User: The target is the probable chemoreceptor glutamine deamidase CheD, from unclassified Planctomycetota.

Target sequence: MEEKDVPIGQWVAAEGPVTLAAQGVGSCLVLTLYDRKRRSGALAHAMLPTANGASKETENNSRYVDRAVREMLQRMLDQGSQRGDLQAKIAGGANMFDAPGRDIGKENVSSAKEALRRENVSLVAECVGGANGRSIEFCVTSGVMTIKTKL

Starting minibinder: NKEKIMFKEFYKKLMKIFKAIKKFEKLPKVKREPIFGGLPPIPDIKSLEDFVEAGEKLIDFLDENIDKISEDDVLMAMAILENKYFKFIRNQ

The predicted pose of the binder on its target:
């Protein structure tokens, strides 16, 4: 099966037998959308929780969780998906240093959940938080997310 | 042993880098366009020394441009450094 890397700050949508991968996921959030009827999906490797009017020029290179959710969803709807057929999964959102102050990983997770709720897309699984990095693989045709951590 | 000593020294510098970046998180929230494309490129990391050097150069850039950067630029830099770190560790 073909594997395609999704770099930090980007998202990819695909149809057919491909695995989308995100490496080195720390505080970033990986979000997948899967349509089992069309056997299609998308993966985002987002960095920051909320755009808040930041740059609008990075289409398809969404660094913000909330923007990535909207862009990915729109792409899949344009391709023929129905919201009720979509299943979302999220992974990542670690806090590597457990430092006081702002926990970007947790903020990314919260932003993803709020964006999915707002768009009426079902979140069916999550593997978030902790202090360790993750590598994620997402099989587009099956919707299976495989998560590898260093122990 | 040489590898164990290098990892210990690397971890100390990694912690200093993240602490230094934290001072930029205290910047007043200012409505500026993030300069994402203006950040210095982070090269492929092939050693712990490469990572420390990249982090130190990034911190110097943020210091020199403190009146031009946004909070998002700082958070972006942290995320990129984390990504490079975890990619390097995984390949060890």
């Amino acid at each position: 099966m073909e594997e395609k890397d999704v770099p930090i700050g980007q998202w990819v949508a695909a149809e057919g037998p491909v695995t989308l991968a995100a490496q080195g996921v720390g505080s970033c959030l990986v979000l997948t959308l899967y349509d089992r009827k069309r056997r299609s999906g998308a993966l985002a490797h987002a960095m920051l929780p909320t755009a808040n009017g930041a740059s609008k020029e990075t289409e398809n290179n969404s660094r913000y969780v909330d923007r990535a959710v909207r862009e990915m969803l729109q792409r899949m709807l344009d391709q023929g998906s129905q919201r009720g057929d979509l299943q979302a999964k999220i992974a990542g959102g670690a806090n590597m240093f457990d430092a006081p102050g702002r926990d970007i990983g947790k903020e990314n997770v919260s932003s993803a959940k709020e964006a999915l709720r707002r768009e009426n897309v079902s979140l069916v699984a999550e593997c978030v938080g902790g202090a360790n990095g993750r590598s994620i693989e997402f099989c587009v045709t099956s919707g299976v997310m495989t998560i590898k951590t260093k122990l | 042993n040489k590898e164990k000593i290098m990892f210990k020294e690397f971890y100390k510098k990694l912690m200093k880098i993240f602490k230094a970046i934290k001072k930029f998180e205290k910047l007043p929230k200012v409505k500026r366009e993030p300069i994402f494309g203006g950040l210095p490129p982070i090269p492929d990391i092939k050693s712990l020394e490469d990572f420390v050097e990249a982090g130190e150069k990034l911190i110097d850039f943020l210091d020199e441009n403190i009146d031009k950067i946004s909070e998002d630029d700082v958070l972006m830099a942290m995320a990129i450094l984390e990504n490079k770190y975890f990619k390097f560790i995984r390949n060890q």

Reply: All structures and binding effects here are computed predictions, not experimental findings.

User: Binder loop residue F36 rests on target R63 and Y64, while helical R90 contacts target Q23, S135 and K150. Does F36Y with R90K strengthen binding?

Reply: No, predicted binding stays roughly where it was. Y36 keeps only R63 and K90 only its Q23 hydrogen bond, so the lost contacts seem dispensable.

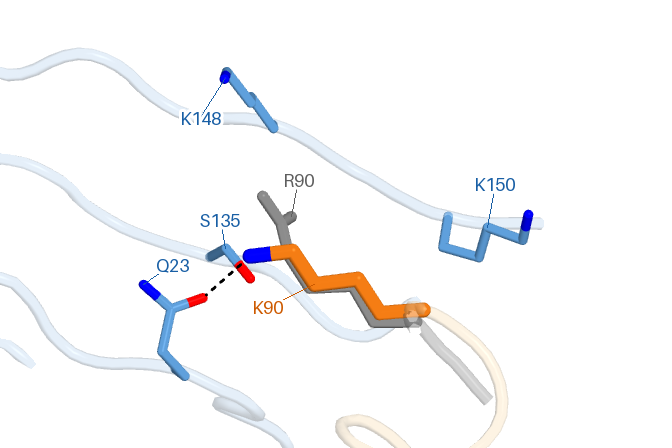
R90K near target Q23, S135 and K150, with the old side chain gray, the new one orange and target residues blue. These views use one predicted model apiece and draw its polar contacts as dashes; a bond that most other predictions lack is treated as absent in the text.

User: Any binding penalty from F36W with F86V? F86, on the binder's third helix, covers target G24, G26, M96, N132 and G133.

Reply: None is predicted, and no bonus either. W36 retains R63 and Y64, while the smaller V86 loses G26 and N132. The binder's first helix meets target F97 through different residues, which may compensate.

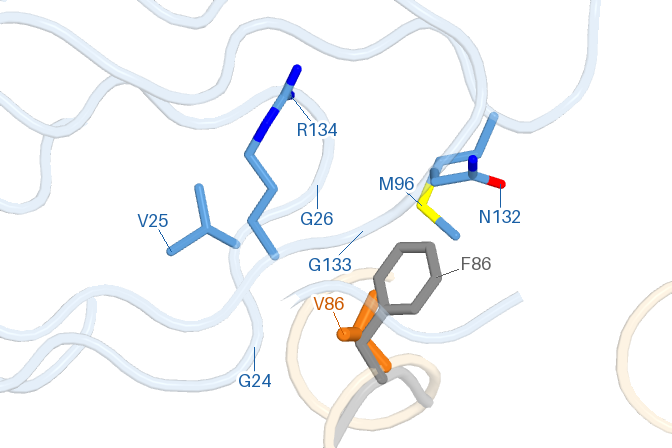
F86V beside target G24, G26, M96, N132 and G133.

User: First-helix F18 lies against target F97, and third-helix Y85 against target M96. Does F18Y with Y85F make the binder stick better?

Reply: No, modelled binding is about level. Y18 touches target A99 instead, and F85 stays on M96, suggesting that the hydroxyl at 85 is unnecessary.

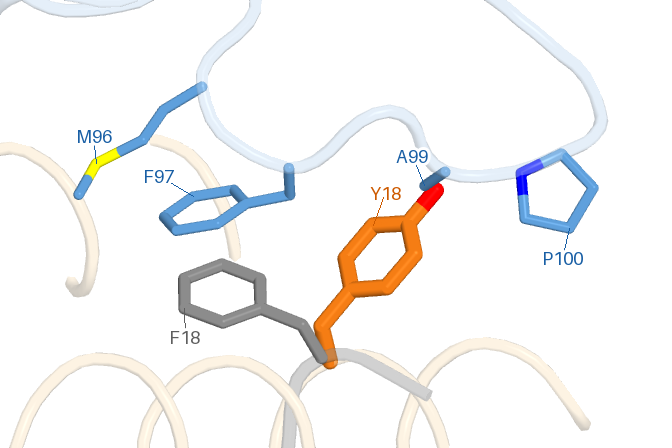
F18Y near target F97 and A99.

User: Binder loop residue E33 hydrogen-bonds to the backbone of target S55. Is binding preserved with E33H?

Reply: Yes, essentially preserved in the prediction. H33 finds no steady partner, so that bond probably contributes little.

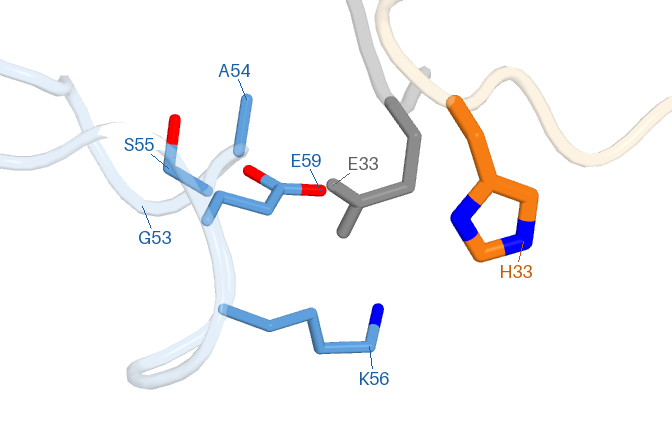
E33H near target A54 and S55.

User: Third-helix M76 sits against target M47 and R63, and Y85 against target M96. Is binding better after M76L with Y85N, or not?

Reply: It's predicted to be far worse. The binder shifts, L76 adds target L48, and N85 leaves M96 and only grazes F97. Losing the ring's hydrophobic cover is a plausible cause, though the mutations aren't separated.

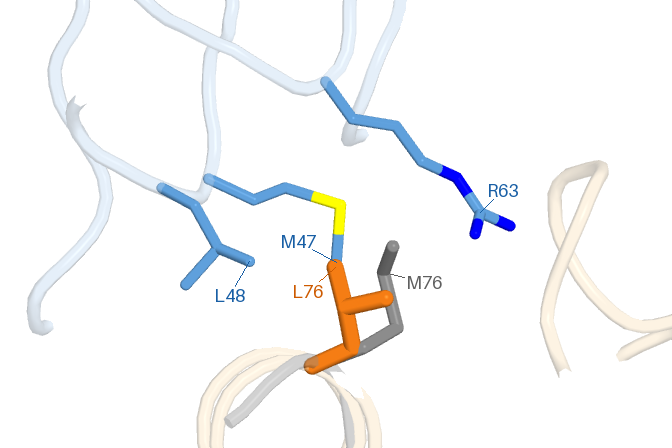
M76L beside target M47, L48 and R63.

User: Could E33Q with A79E give a tighter hold? E33 bonds to target S55, and third-helix A79 touches target M47.

Reply: No, the computed hold stays similar. Q33 keeps its bond, while E79 reaches target C28 and hydrogen-bonds to S27. The cost of partly burying a charge may cancel that gain.

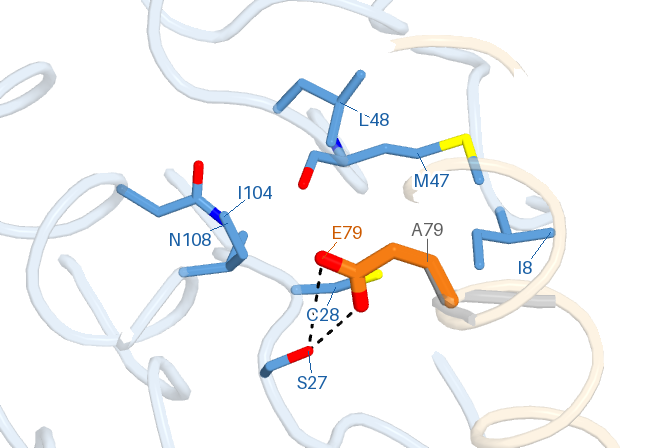
A79E near target S27, C28 and M47.

User: On the third helix, E82 hydrogen-bonds to target S27, and N83 to the backbone of target Q23 and G24. Does E82I with N83F strengthen binding?

Reply: No, predicted binding gets far weaker, and the binder has no reliable placement. Neither hydrophobic side chain can supply those bonds, which likely anchor the helix. Either mutation could be responsible, or both.

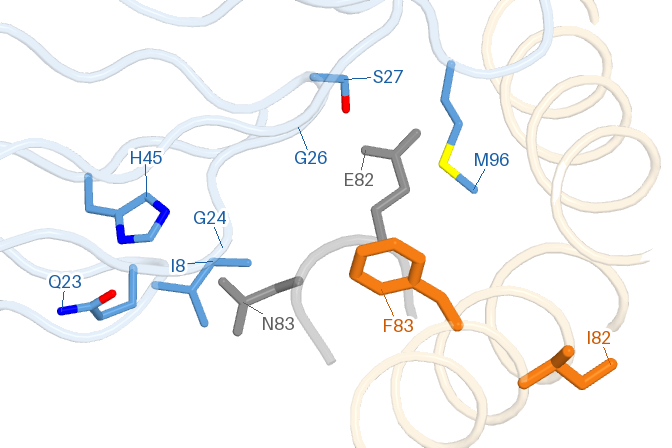
E82I and N83F laid onto the parent's pose, near target Q23, G24 and S27.

User: Any penalty from L75V with M76Q? Third-helix L75 nestles against target L48 and I104, and M76 against target M47 and R63.

Reply: None is expected, nor any bonus. Although the binder shifts, V75 keeps both partners, and Q76 touches M47 and hydrogen-bonds to R63. This patch apparently tolerates some change in size and polarity.

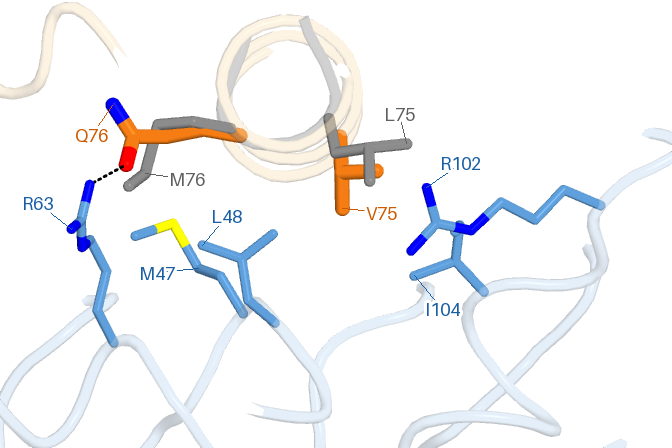
L75V and M76Q near target M47, L48, R63 and I104.

User: Third-helix K87 leans on target Q23. Does K87R help the binder stick?

Reply: No, predicted binding hardly moves. R87 keeps Q23 and adds a salt bridge to target D5, perhaps too exposed to water to matter.

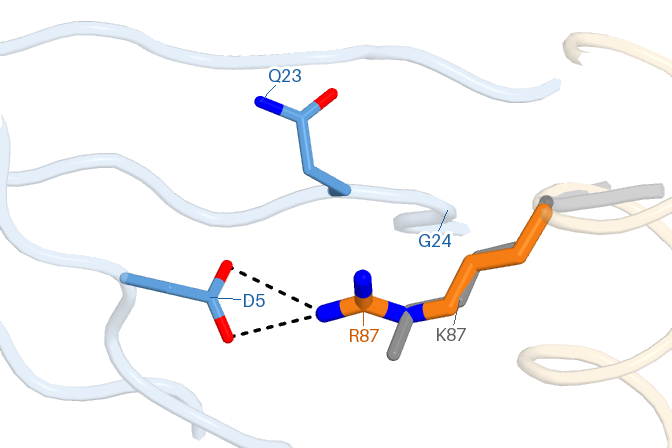
K87R beside target D5 and Q23.

User: Binder R90 bonds to target Q23, S135 and K150, but sits near the like-charged target K148. Is binding preserved with R90D?

Reply: Yes, the prediction is essentially unchanged. D90 bonds only to S135, so relief from repulsion may offset the lost contacts.

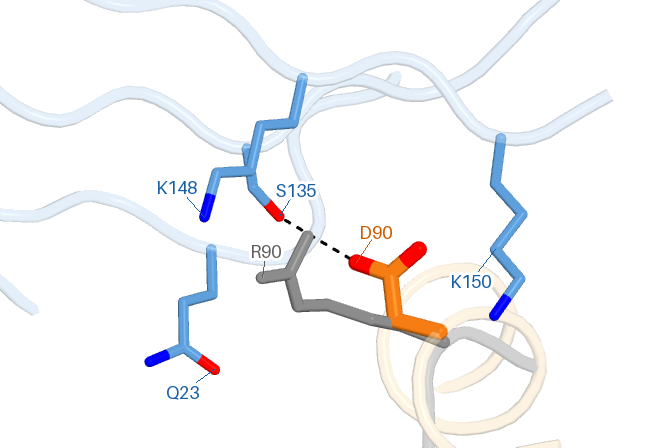
R90D near target Q23, S135, K148 and K150.

User: Third-helix E71 forms a salt bridge with target R102, and R90 has those same partners. Is binding better after E71K with R90Q?

Reply: Better, yes, as modelled, and this becomes the parent sequence. Q90 bonds to Q23 and S135 without a positive charge beside K148, which may outweigh K71 now facing the like-charged R102. Binder K29 and F51 also gain contacts, and neither mutation can be credited alone.

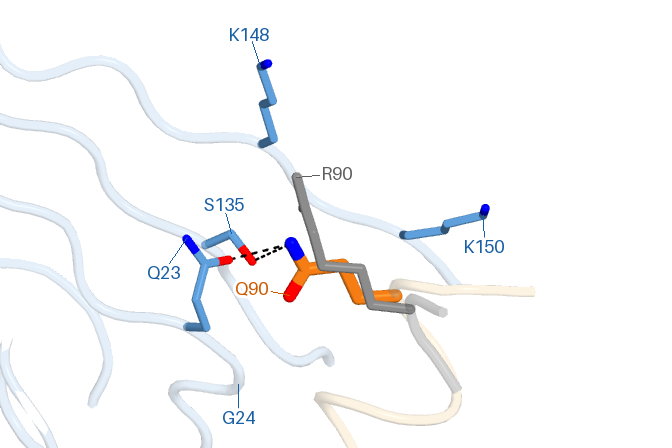
R90Q near target Q23, S135 and K148.

User: Could F18E with F86Y tighten the hold? F18 touches target F97, and F86 covers the target's glycine-rich patch by M96.

Reply: No, the predicted hold is similar. The binder shifts, E18 has no steady contact, and Y86 hydrogen-bonds to the backbone of target G133 and K150. Gains and losses may balance.

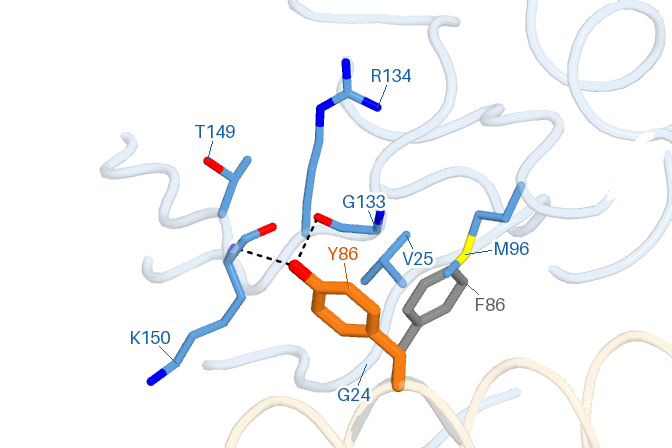
F86Y near target G24, M96, G133 and K150.

User: First-helix E3 has no steady target contact. Does E3I strengthen binding?

Reply: Yes, predicted binding strengthens, making this the new parent sequence. I3 makes no steady contact either, but binder K4 and F7 now meet target M96, and K8 meets F97. The effect seems indirect, perhaps through how the helix settles.

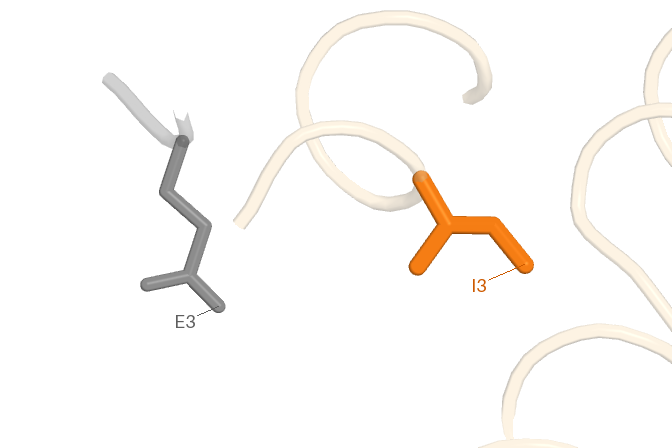
E3I, with the old binder laid onto the new pose and no target residue close enough to draw.

User: Any penalty from Y11H with M76I? In the parent, first-helix Y11 lies on target F97 and A99, and M76 spans target M47, L48, R63 and Y64.

Reply: Yes, a penalty is predicted. H11 merely brushes target D98, I76 loses Y64, and binder K4 and K8 lose their contacts. Reduced hydrophobic packing at either site could explain it.

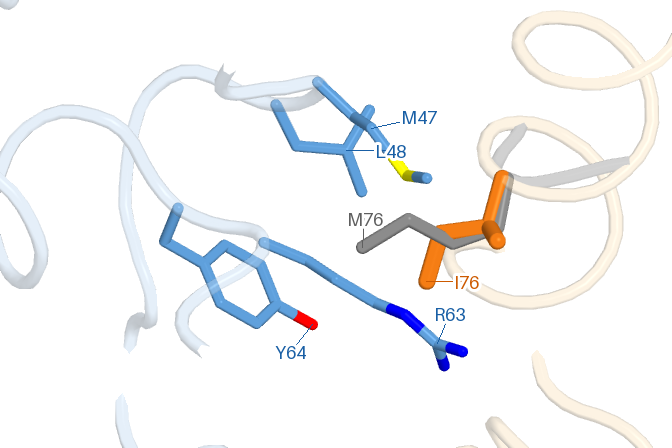
M76I beside target M47, L48, R63 and Y64.

User: Binder F7 touches target M96 and F97, and F86 still covers the glycine-rich patch. Does F7I with F86V improve binding?

Reply: No, modelled binding is worse. I7 loses M96, and V86 loses target G26 and N132. F86V was tolerated alongside F36W, which casts suspicion on F7I, though the parent sequence has since changed.

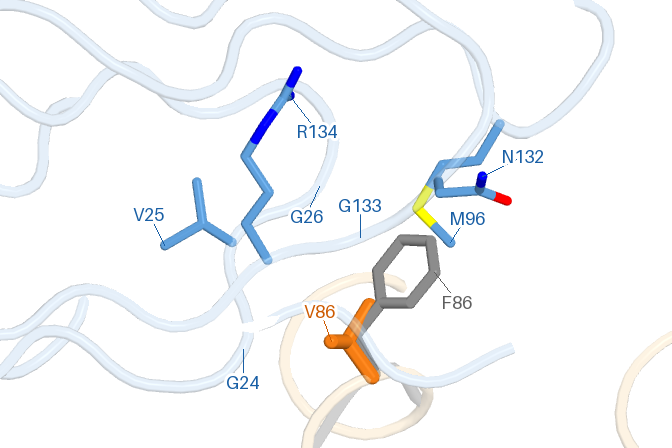
F86V near target G24, G26, M96 and G133.

User: Neither binder P28, in the first helix, nor G38, in the loop, has a steady target contact. Is binding preserved with P28A and G38E?

Reply: Preserved and improved, according to the prediction, so both are kept. Neither new residue contacts the target steadily, so contacts don't explain it. Alanine may suit the helix better, and glutamate may restrain the loop.

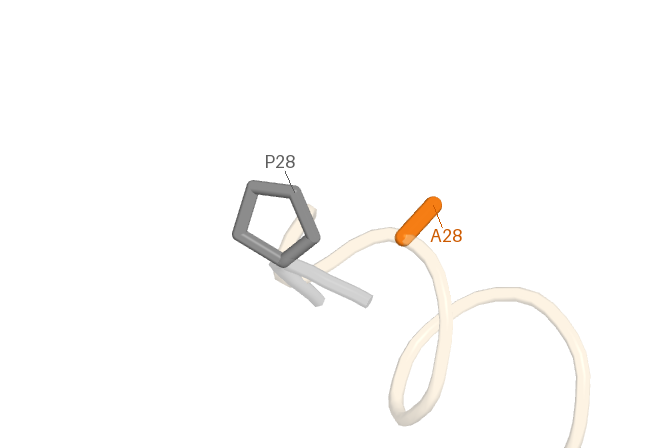
P28A, with no target residue close enough to draw.

User: Which design is best overall, and what does this target want?

Reply: That last design, carrying E3I, P28A, G38E, E71K and R90Q, is predicted to bind far better than the start, with a confidently modelled interface.

Final sequence: NKIKIMFKEFYKKLMKIFKAIKKFEKLAKVKREPIFGELPPIPDIKSLEDFVEAGEKLIDFLDENIDKISKDDVLMAMAILENKYFKFIQNQ

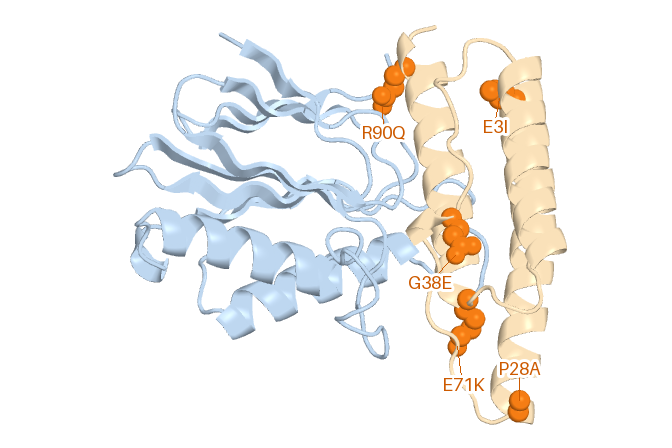
The final complex, with the target pale blue, the binder pale orange and side chains that differ from the start as orange spheres.

The predictions favor a third helix with polar anchors: binder E82 bonding to target S27, and N83 to the backbone of Q23 and G24. Binder D72 bonds to target Y64, though it was never varied. Neutral glutamine appears to suit binder position 90, near the target's lysines.

Around these anchors, they favor aromatic rings at binder 7, 11 and 85 against target M96 and F97, and hydrophobic packing from binder 75 and 76 against target M47, L48 and I104. Binder F86 covers the target's glycines, although tyrosine also seems acceptable. Positions without steady contact, such as binder 3, can matter too.

The predictions argue against making binder 82 and 83 both hydrophobic, and against shrinking the rings at 7, 11 or 85, with the caveat that each of these setbacks involves paired mutations. Extra polar contacts from binder 79 or 87 bring no clear predicted gain.